Mutating an antibody Fv against a SUI1 domain-containing protein

The target was a SUI1 domain-containing protein from Gammaproteobacteria: MVKKASSFTALGGLVYSTDSGRHCPDCGQPVAACICKQSQLPAGDGIARVRRETKGRGGKTVTTVSGVPLAEAELKELASALKKRCGCGGGLKDGVIEIQGDMVELLLEELAKRGFKAKKSGG

The starting Fv, numbered sequentially along each chain: VH: QVQLQESGPGLVKPSETLSVTCTVSGGSEPIDGYHWGWIRQPPGKGLEWIGSIFFADLPFYNPSLKSRVTISVDTSKNQFSLKLSSVTAADTAVYYCARLLRVPDEEYYGTTVHGIDHWGQGTLVTVSS VL: DIQMTQSPSTLSASVGDSVTITCRASQSIDDELAWYQQKPGKAPKLLIYKASKLYSGVPSRFSGSGSGTEFTLTISSLQPDDFATYYCQQDYRIPWTFGQGTKLEIK

Predicted starting complex, target first:
Amino acid sequence: MVKKASSFTALGGLVYSTDSGRHCPDCGQPVAACICKQSQLPAGDGIARVRRETKGRGGKTVTTVSGVPLAEAELKELASALKKRCGCGGGLKDGVIEIQGDMVELLLEELAKRGFKAKKSGG
Amino acid sequence: QVQLQESGPGLVKPSETLSVTCTVSGGSEPIDGYHWGWIRQPPGKGLEWIGSIFFADLPFYNPSLKSRVTISVDTSKNQFSLKLSSVTAADTAVYYCARLLRVPDEEYYGTTVHGIDHWGQGTLVTVSS
Amino acid sequence: DIQMTQSPSTLSASVGDSVTITCRASQSIDDELAWYQQKPGKAPKLLIYKASKLYSGVPSRFSGSGSGTEFTLTISSLQPDDFATYYCQQDYRIPWTFGQGTKLEIK
């Protein structure tokens, strides 16, 4: 699969037609009506939300990161990098990264450095 | 090439607010797509990171200064500013504005920030009674 | 806070020499270290980022190495333009911190 998920210029040097304009090579729709990329990315406004939460009956503190505008494979890479940076356990489930402990400020810093708009969510 | 220029009063009285503005020119992208910083250097001494602001709206401050520092962006003027309240003689320094370097990340597909590749020429601000 | 300690504080050398400046972090910063050169009355200039990566336009006689807590900047075959003050800086954790500087002086 194409490594460059963000670039539509890789559409094989798009062919212009005076009759119909540019079309998506995968689904055949005009570019303005194409939904192929929408179905591949999580819904949302592209702003990551970092939230301190309590998990389980023991009341353990965890920090979640949701709304990151990445597909699953890239999100797994990011989750692994954030766990390594925090030195903590964690995981990825349903598009939400979870890190053990109270890591809100550290995760905001790391997300910002990696070019993700991020904000603190909840208490 | 992007160019950064600091401006502001060079003399500030103790207990007042120090204010420096950085004007960004020569860049091809709006400044809210970049990440900016403020660093200071007391005369004859080393460098201290004051804070940075990401995406024009996400600031990070040195904890030693956090209660007194504000960094803000005016995208319509291509400017970002530093305000440091309640100054003392210890705040006398050359103040530099800066742009953070964006490079490929080796651990995930994307970019990250490492280092500071563009600095203003610096402006001396003296706090004097 | 992560403290960055440089050694030596001052280093005297001649044109043509090779010198090494050491930077030590108080805790591991992986490879998240930058080196800067500063001449009097001028802003710092970036030389090296991520411990070992040469910034665009910097002469290849500058090299950086290290990871964890110990880092070095090596300048081979010193030129007159290289006599300046050098700073290391970690960007691993806020607050981002600089070493105290190493002044490289002509013999």
């Amino acid at each position: 699969m194409v490594k460059k998920a963000s670039s539509f210029t890789a559409l094989g040097g798009l062919v212009y037609s005076t009759d119909s304009g540019r079309h998506c090579p995968d689904c055949g729709q005009p570019v303005a009506a194409c939904i192929c990329k929408q179905s591949q990315l999580p819904a949302g406004d592209g702003i990551a939300r970092v939230r301190r939460e309590t998990k389980g009956r023991g009341g353990k503190t965890v920090t979640t990161v949701s709304g990151v505008p990445l597909a699953e494979a890239e999100l797994k890479e990011l989750a692994s990098a954030l766990k390594k940076r925090c030195g903590c356990g964690g995981g990825l489930k349903d598009g939400v990264i979870e890190i053990q402990g109270d890591m809100v400020e550290l995760l905001l810093e790391e997300l910002a450095k990696r070019g993700f708009k991020a904000k603190k969510s909840g208490g | 090439q992007v160019q950064l220029q600091e401006s502001g009063p060079g003399l500030v009285k103790p207990s007042e607010t120090l204010s420096v503005t950085c004007t960004v020119s020569g860049g091809s992208e709006p400044i809210d797509g970049y990440h900016w910083g403020w660093i200071r250097q007391p005369p004859g001494k080393g460098l201290e990171w004051i804070g940075s602001i990401f995406f024009a709206d996400l600031p990070f401050y040195n904890p030693s200064l956090k209660s007194r520092v504000t960094i803000s962006v005016d995208t319509s003027k291509n400017q970002f500013s530093l305000k440091l309240s309640s100054v003392t003689a210890a705040d006398t320094a050359v103040y530099y504005c800066a742009r953070l370097l964006r490079v490929p990340d080796e651990e995930y597909y994307g970019t990250t920030v490492h280092g500071i590749d563009h600095w203003g020429q610096g402006t001396l601000v003296t706090v004097s009674s | 806070d992560i403290q960055m300690t440089q050694s030596p504080s001052t280093l005297s050398a001649s044109v043509g020499d090779s010198v090494t400046i050491t930077c030590r972090a108080s805790q591991s910063i992986d490879d998240e270290l930058a080196w800067y050169q500063q001449k009097p009355g001028k802003a710092p200039k970036l030389l090296i980022y991520k411990a070992s990566k040469l910034y665009s336009g910097v002469p290849s006689r500058f090299s950086g190495s290290g990871s964890g807590t110990e880092f070095t900047l090596t300048i081979s075959s010193l030129q007159p333009d290289d006599f300046a003050t050098y700073y290391c800086q970690q960007d691993y954790r806020i607050p981002w911190t600089f070493g105290q500087g190493t002044k490289l002086e002509i013999k």

All structures and binding outcomes here were predicted computationally, and none has been measured.

Step 1. VH Y108W, in CDR-H3, had a positive predicted effect and became the baseline. The tyrosine had rested against target E77, R114 and F116, with a hydrogen bond to the R114 backbone. Tryptophan gave up that bond but kept all three neighbours and also reached target L78. The larger ring probably covered this partly hydrophobic patch well enough to outweigh the lost bond.

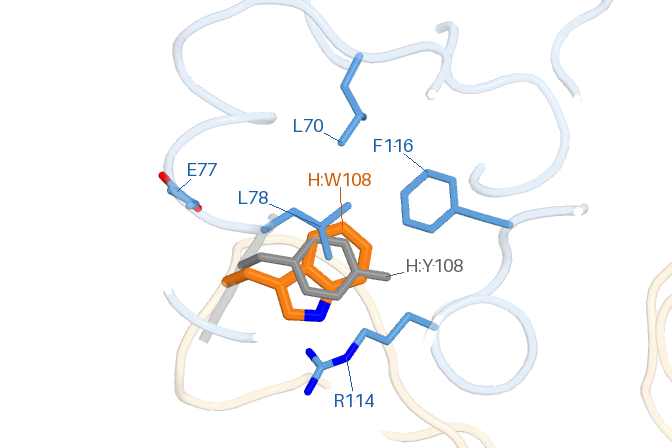
VH Y108W beside target L70, E77, L78, R114 and F116, with the old side chain in gray, the new one in orange and target residues in blue. In every panel, a dashed line is a polar contact in that particular model; a bond that most other predictions lack is treated as absent in the text.

Step 2. VL R93L, in CDR-L3, was predicted to be very harmful and was dropped. The arginine had lain against target L106 and formed a salt bridge with E109, despite sitting near the positive R85. With leucine, the complex could not be modelled reliably, so there were no new contacts to inspect. A purely hydrophobic side chain apparently could not replace one that combined a greasy stem with a charged tip.

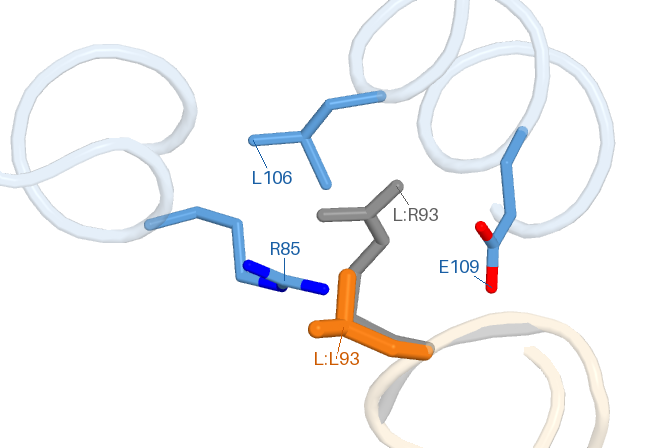
VL R93L overlaid on the earlier design's pose, with target R85, L106 and E109.

Step 3. For VL R93Q, the predicted effect was strongly negative, and the baseline kept its arginine. Again, no trustworthy binding arrangement emerged. Glutamine can donate hydrogen bonds, but it is shorter and neutral, which suggests that polarity alone was not enough beside target L106 and E109.

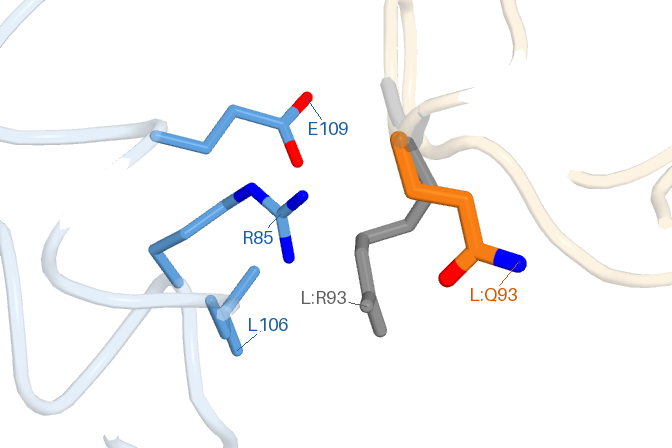
VL R93Q placed on the earlier design's pose, near target R85, L106 and E109.

Step 4. VL I94K, also in CDR-L3, was predicted to be harmful and was not kept. Both isoleucine and lysine leaned on target E109 and hydrogen-bonded to it through their own backbone, so the contacts did not explain the decline. Although lysine looked like a natural partner for a glutamate, no salt bridge appeared.

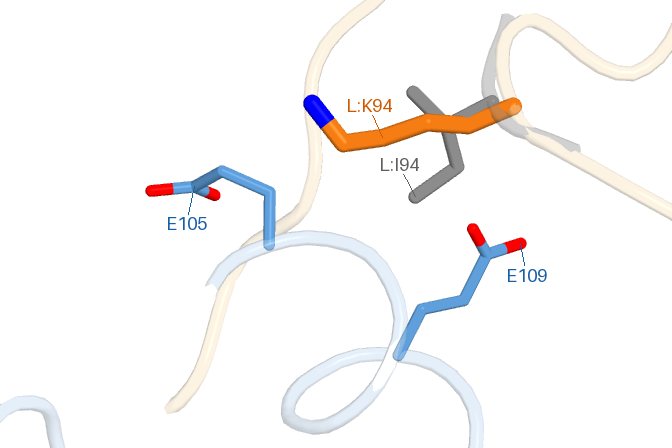
VL I94K with target E105 and E109.

Step 5. VH Y109R and VL E32D were together predicted to be helpful, and both entered the baseline. In CDR-H3, Y109 had touched target L11, L70 and E74, and its backbone had bonded to E77. Arginine retained the E74 contact and the backbone bond, left the leucines, and added a salt bridge to E77. In CDR-L1, E32 had paired with target K113 while lying near the like-charged E110, whereas the shorter aspartate paired with R85. The Fv shifted, bringing VH E107 against target A81 and breaking the backbone bond between VH V113 and target K113. Better charge matching was a plausible reason for the gain, though neither mutation could be credited individually.

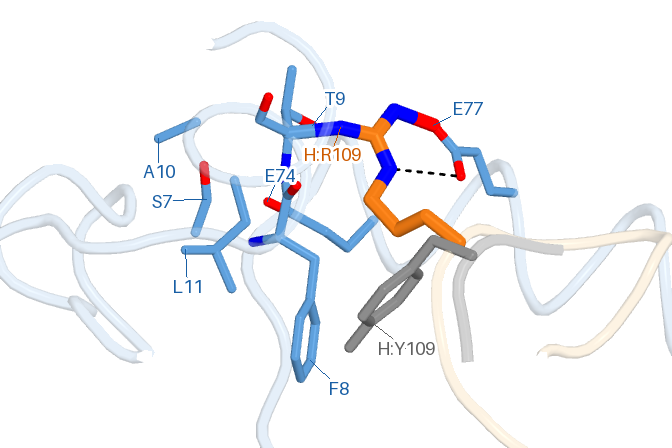
VH Y109R with target E74, E77 and the stretch from S7 to L11.

Step 6. The predicted effect of VL Y92V, in CDR-L3, was negative, so tyrosine stayed. Valine preserved both the backbone hydrogen bond to target R85 and side-chain contact with it, although the binding orientation changed. A small branched side chain probably offered the arginine a poorer surface than a flat aromatic ring had.

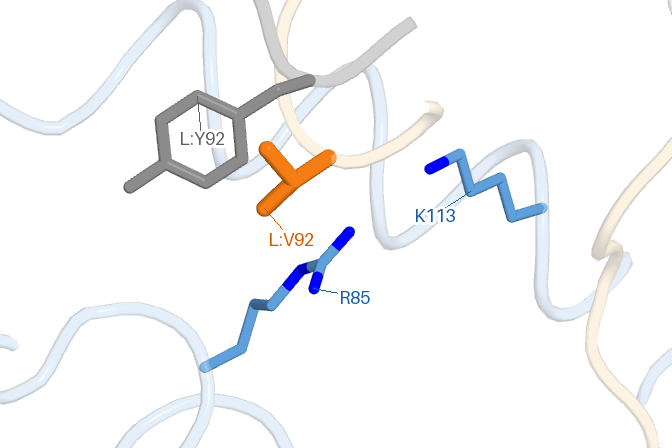
VL Y92V next to target R85 and K113.

Step 7. VH F54L, in CDR-H2, was predicted to be harmful, leaving the baseline unchanged. Phenylalanine had sat against target A112 and K113 at the end of a helix. Leucine held on to A112 but exchanged K113 for G115 as the Fv moved. The ring may have been better suited to covering the hydrocarbon portion of that lysine.

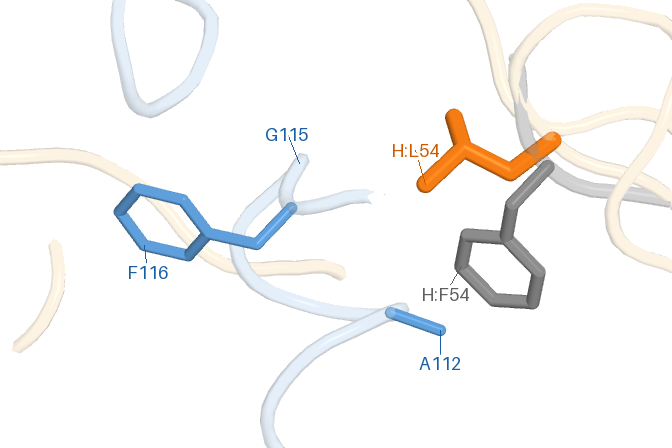
VH F54L near target A112, G115 and F116, with the old binder superimposed on the new pose.

Step 8. VH R109P with VH T112L, both in CDR-H3, had a positive predicted effect, and the pair was carried forward. Proline surrendered the arginine's E74 contact and its bonds to target E77, instead nestling against E77 and L78 and making a backbone hydrogen bond to R114. T112 had only grazed target K113 and R114, while leucine lay against R114 and formed a backbone-to-backbone bond with K113. In the shifted complex, VL Y92 gained a backbone bond to target K113, and VL R93 bonded to the backbone of target R85. Salt bridges from VH D57 to target K117 and VH D105 to target R114 disappeared, as did the VH E107 contact with target A81. Close fit and backbone bonding seemed to outweigh those losses, but each mutation's share was unknown.

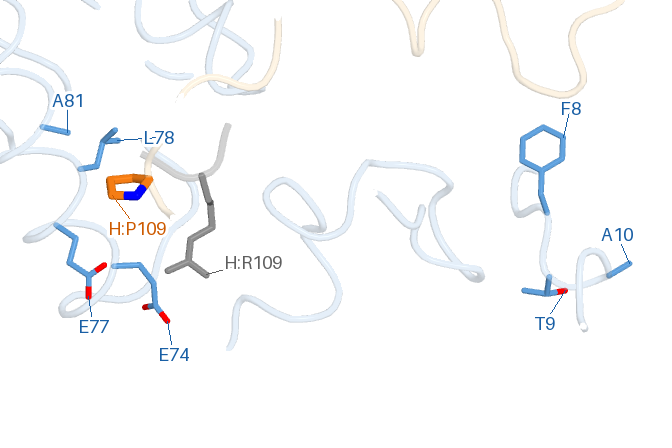
VH R109P among target F8, T9, A10, E74, E77, L78 and A81.

Step 9. VL Y92F was predicted to be harmless, with essentially no change, and the baseline retained tyrosine. Phenylalanine still lay against target R85 and kept the backbone bond to K113, though the one to R85 was lost. Taken with the valine result, this suggested that the ring mattered more than the hydroxyl.

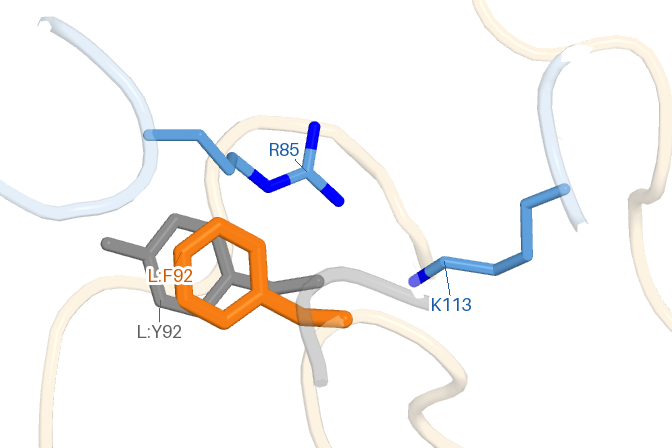
VL Y92F alongside target R85 and K113.

Step 10. Combining VH F60M in CDR-H2 with VL D30K in CDR-L1 gave a strongly negative predicted effect, and neither was kept. Methionine touched the same target residues as phenylalanine: L108, E109 and A112. D30 had only brushed target R85, and lysine brushed both K84 and R85, placing a positive charge near two others. The Fv moved and VL R93 lost its bond to the target R85 backbone, while the VH D57 and D105 salt bridges returned. Charge repulsion or the missing ring could each have contributed.

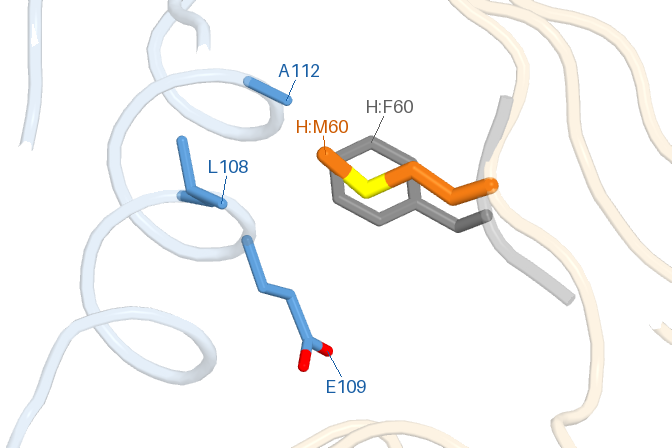
VH F60M against target L108, E109 and A112.

Step 11. VH P109S was predicted to be harmful, so proline remained. Where proline had fitted against target E77 and L78 and bonded through its backbone to R114, serine made only glancing contact with E77, and the complex rearranged. Proline's ring probably supplied both a nonpolar surface and a useful restraint on the loop.

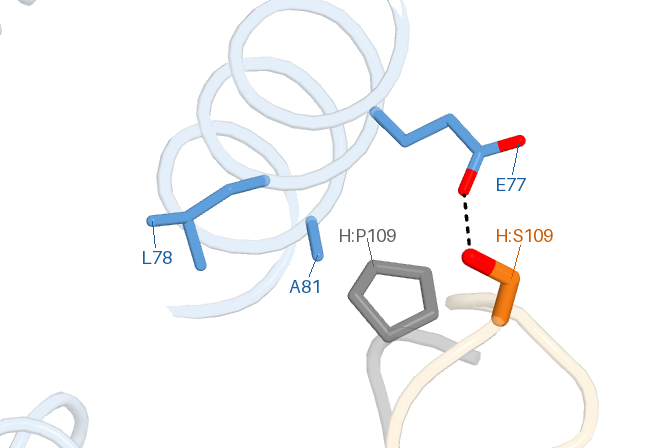
VH P109S by target E77, L78 and A81.

Step 12. For VH S28T in CDR-H1 plus VL D32Y, the predicted effect was strongly negative, and both were discarded. Neither serine nor threonine at VH 28 contacted the target consistently. Tyrosine replaced the aspartate's salt bridge to target R85 with a hydrogen bond and side-chain packing. As the Fv shifted, it lost the links from VH W108 to target L70, VL Y92 to target K113, and VL R93 to the target R85 backbone. Salt bridges from VH D105 to target R114 and VH E107 to target K84 did not compensate. D32Y was the likelier cause, given its location, but it was not tested alone.

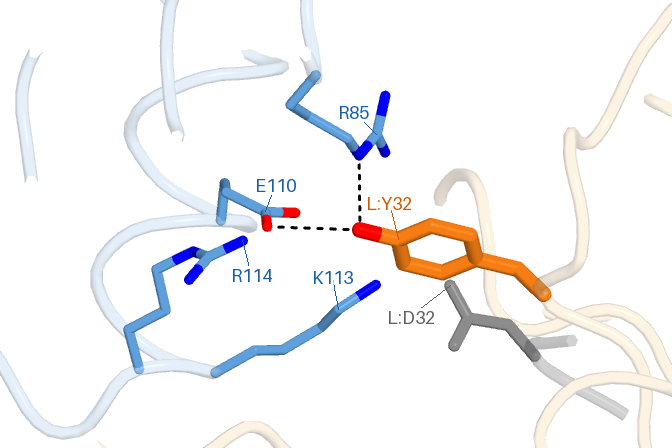
VL D32Y with target R85, E110, K113 and R114.

Step 13. VL D91Y and VL Y92N, neighbours in CDR-L3, were jointly predicted to be very harmful and were rejected. Position 91 kept its backbone bond to target K113. Asparagine at 92 kept the backbone bonds to target R85 and K113, but traded the ring's packing on R85 for a hydrogen bond. The binding geometry changed, VL D32 lost its salt bridge to target R85, and VL R93 lost its bond to that residue's backbone while ending up near its positive charge. Removing both an acid and a ring from this spot probably unsettled the network around R85.

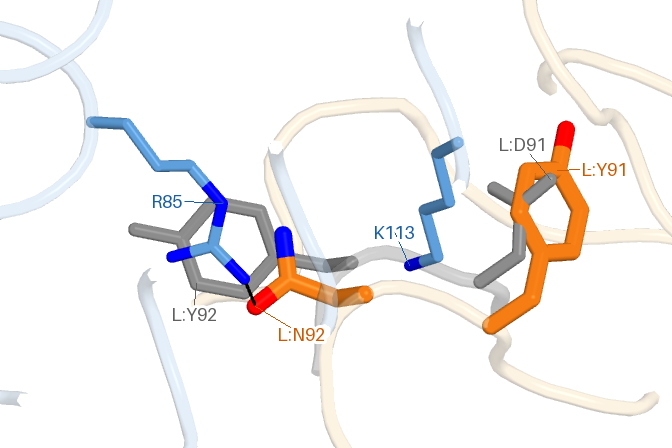
VL D91Y and Y92N facing target R85 and K113.

Step 14. VH E106P with VH P109R, in CDR-H3, had a negative predicted effect, and the baseline stood. Position 106 had no consistent target contact as either residue. Arginine at 109 touched target E74 and formed a salt bridge with it, but lacked proline's contacts with E77, L78 and R114, and VH W108 also lost touch with target E77. This agreed with a preference for proline at 109, although the proline at 106 could also have altered the loop.

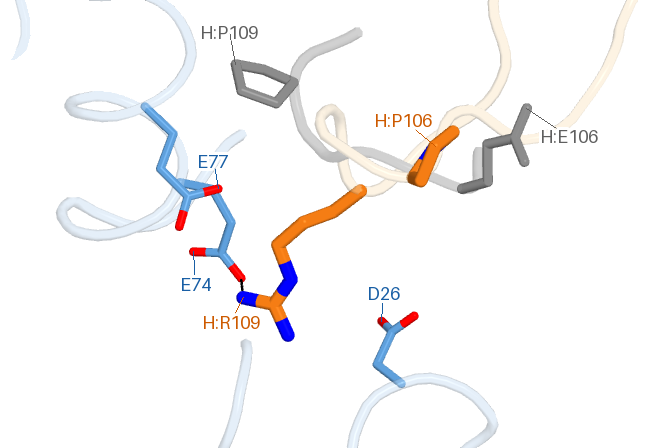
VH E106P and P109R near target D26, E74 and E77, with the old binder superimposed on the new pose.

Step 15. VL R93L, retried on the newer baseline, was predicted to be very harmful and was not adopted. Once more, leucine yielded no reliable model of the complex. Here the arginine had touched target L106 and bonded to the R85 backbone, without a salt bridge to E109. Its value therefore seemed to come from a long side chain with a charged, hydrogen-bonding tip, rather than from one particular ion pair.

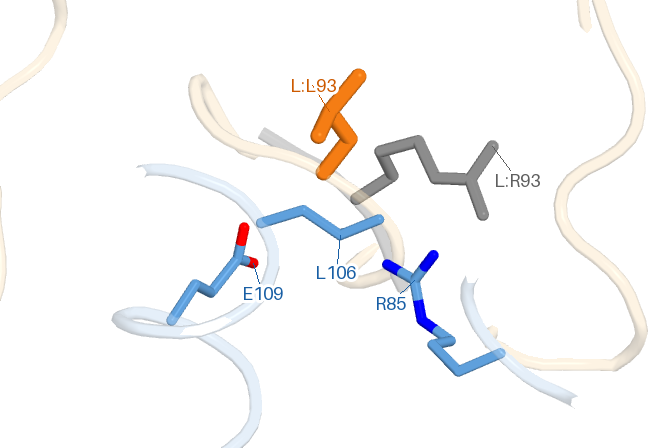
VL R93L overlaid on the earlier design's pose, beside target R85, L106 and E109.

The best design was the baseline from step 8, carrying VH Y108W, Y109P and T112L plus VL E32D. Its interface was modelled with confidence, and its predicted binding was far better than that of the starting Fv.

Its sequence was: VH: QVQLQESGPGLVKPSETLSVTCTVSGGSEPIDGYHWGWIRQPPGKGLEWIGSIFFADLPFYNPSLKSRVTISVDTSKNQFSLKLSSVTAADTAVYYCARLLRVPDEEWPGTLVHGIDHWGQGTLVTVSS VL: DIQMTQSPSTLSASVGDSVTITCRASQSIDDDLAWYQQKPGKAPKLLIYKASKLYSGVPSRFSGSGSGTEFTLTISSLQPDDFATYYCQQDYRIPWTFGQGTKLEIK

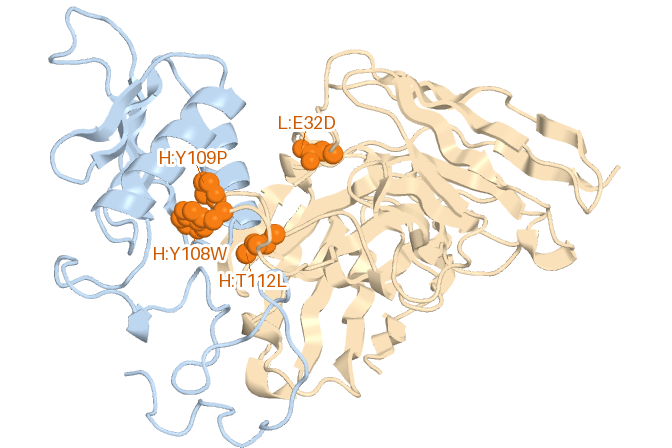
The whole final complex, with the target in pale blue, the binder in pale orange and side chains that differ from the start as orange spheres.

For this target, the predictions favored a large ring at VH 108 over target L70, E74, E77 and F116, and proline at VH 109 against target E77 and L78. They also favored the aromatic VH F54 on target A112 and K113. The best design extended this nonpolar coverage with VH F55 along target G115 to K117 and VH F60 on target L108, E109 and A112, while VH L112 and V113 bonded to the target K113 backbone.

Around target R85, the predictions favored a short acid at VL 32, tyrosine or phenylalanine at VL 92, and above all arginine at VL 93. Isoleucine was preferred to lysine at VL 94, beside target E109. The changes to avoid were replacing VL R93 with leucine or glutamine, shrinking the rings at VH 54 or VL 92, and putting serine at VH 109. Removing the acids at VL 30, 32 or 91 also looked risky, though each was tested only alongside another mutation. Extra salt bridges at the rim were a poor guide, since they appeared in several designs predicted to bind worse.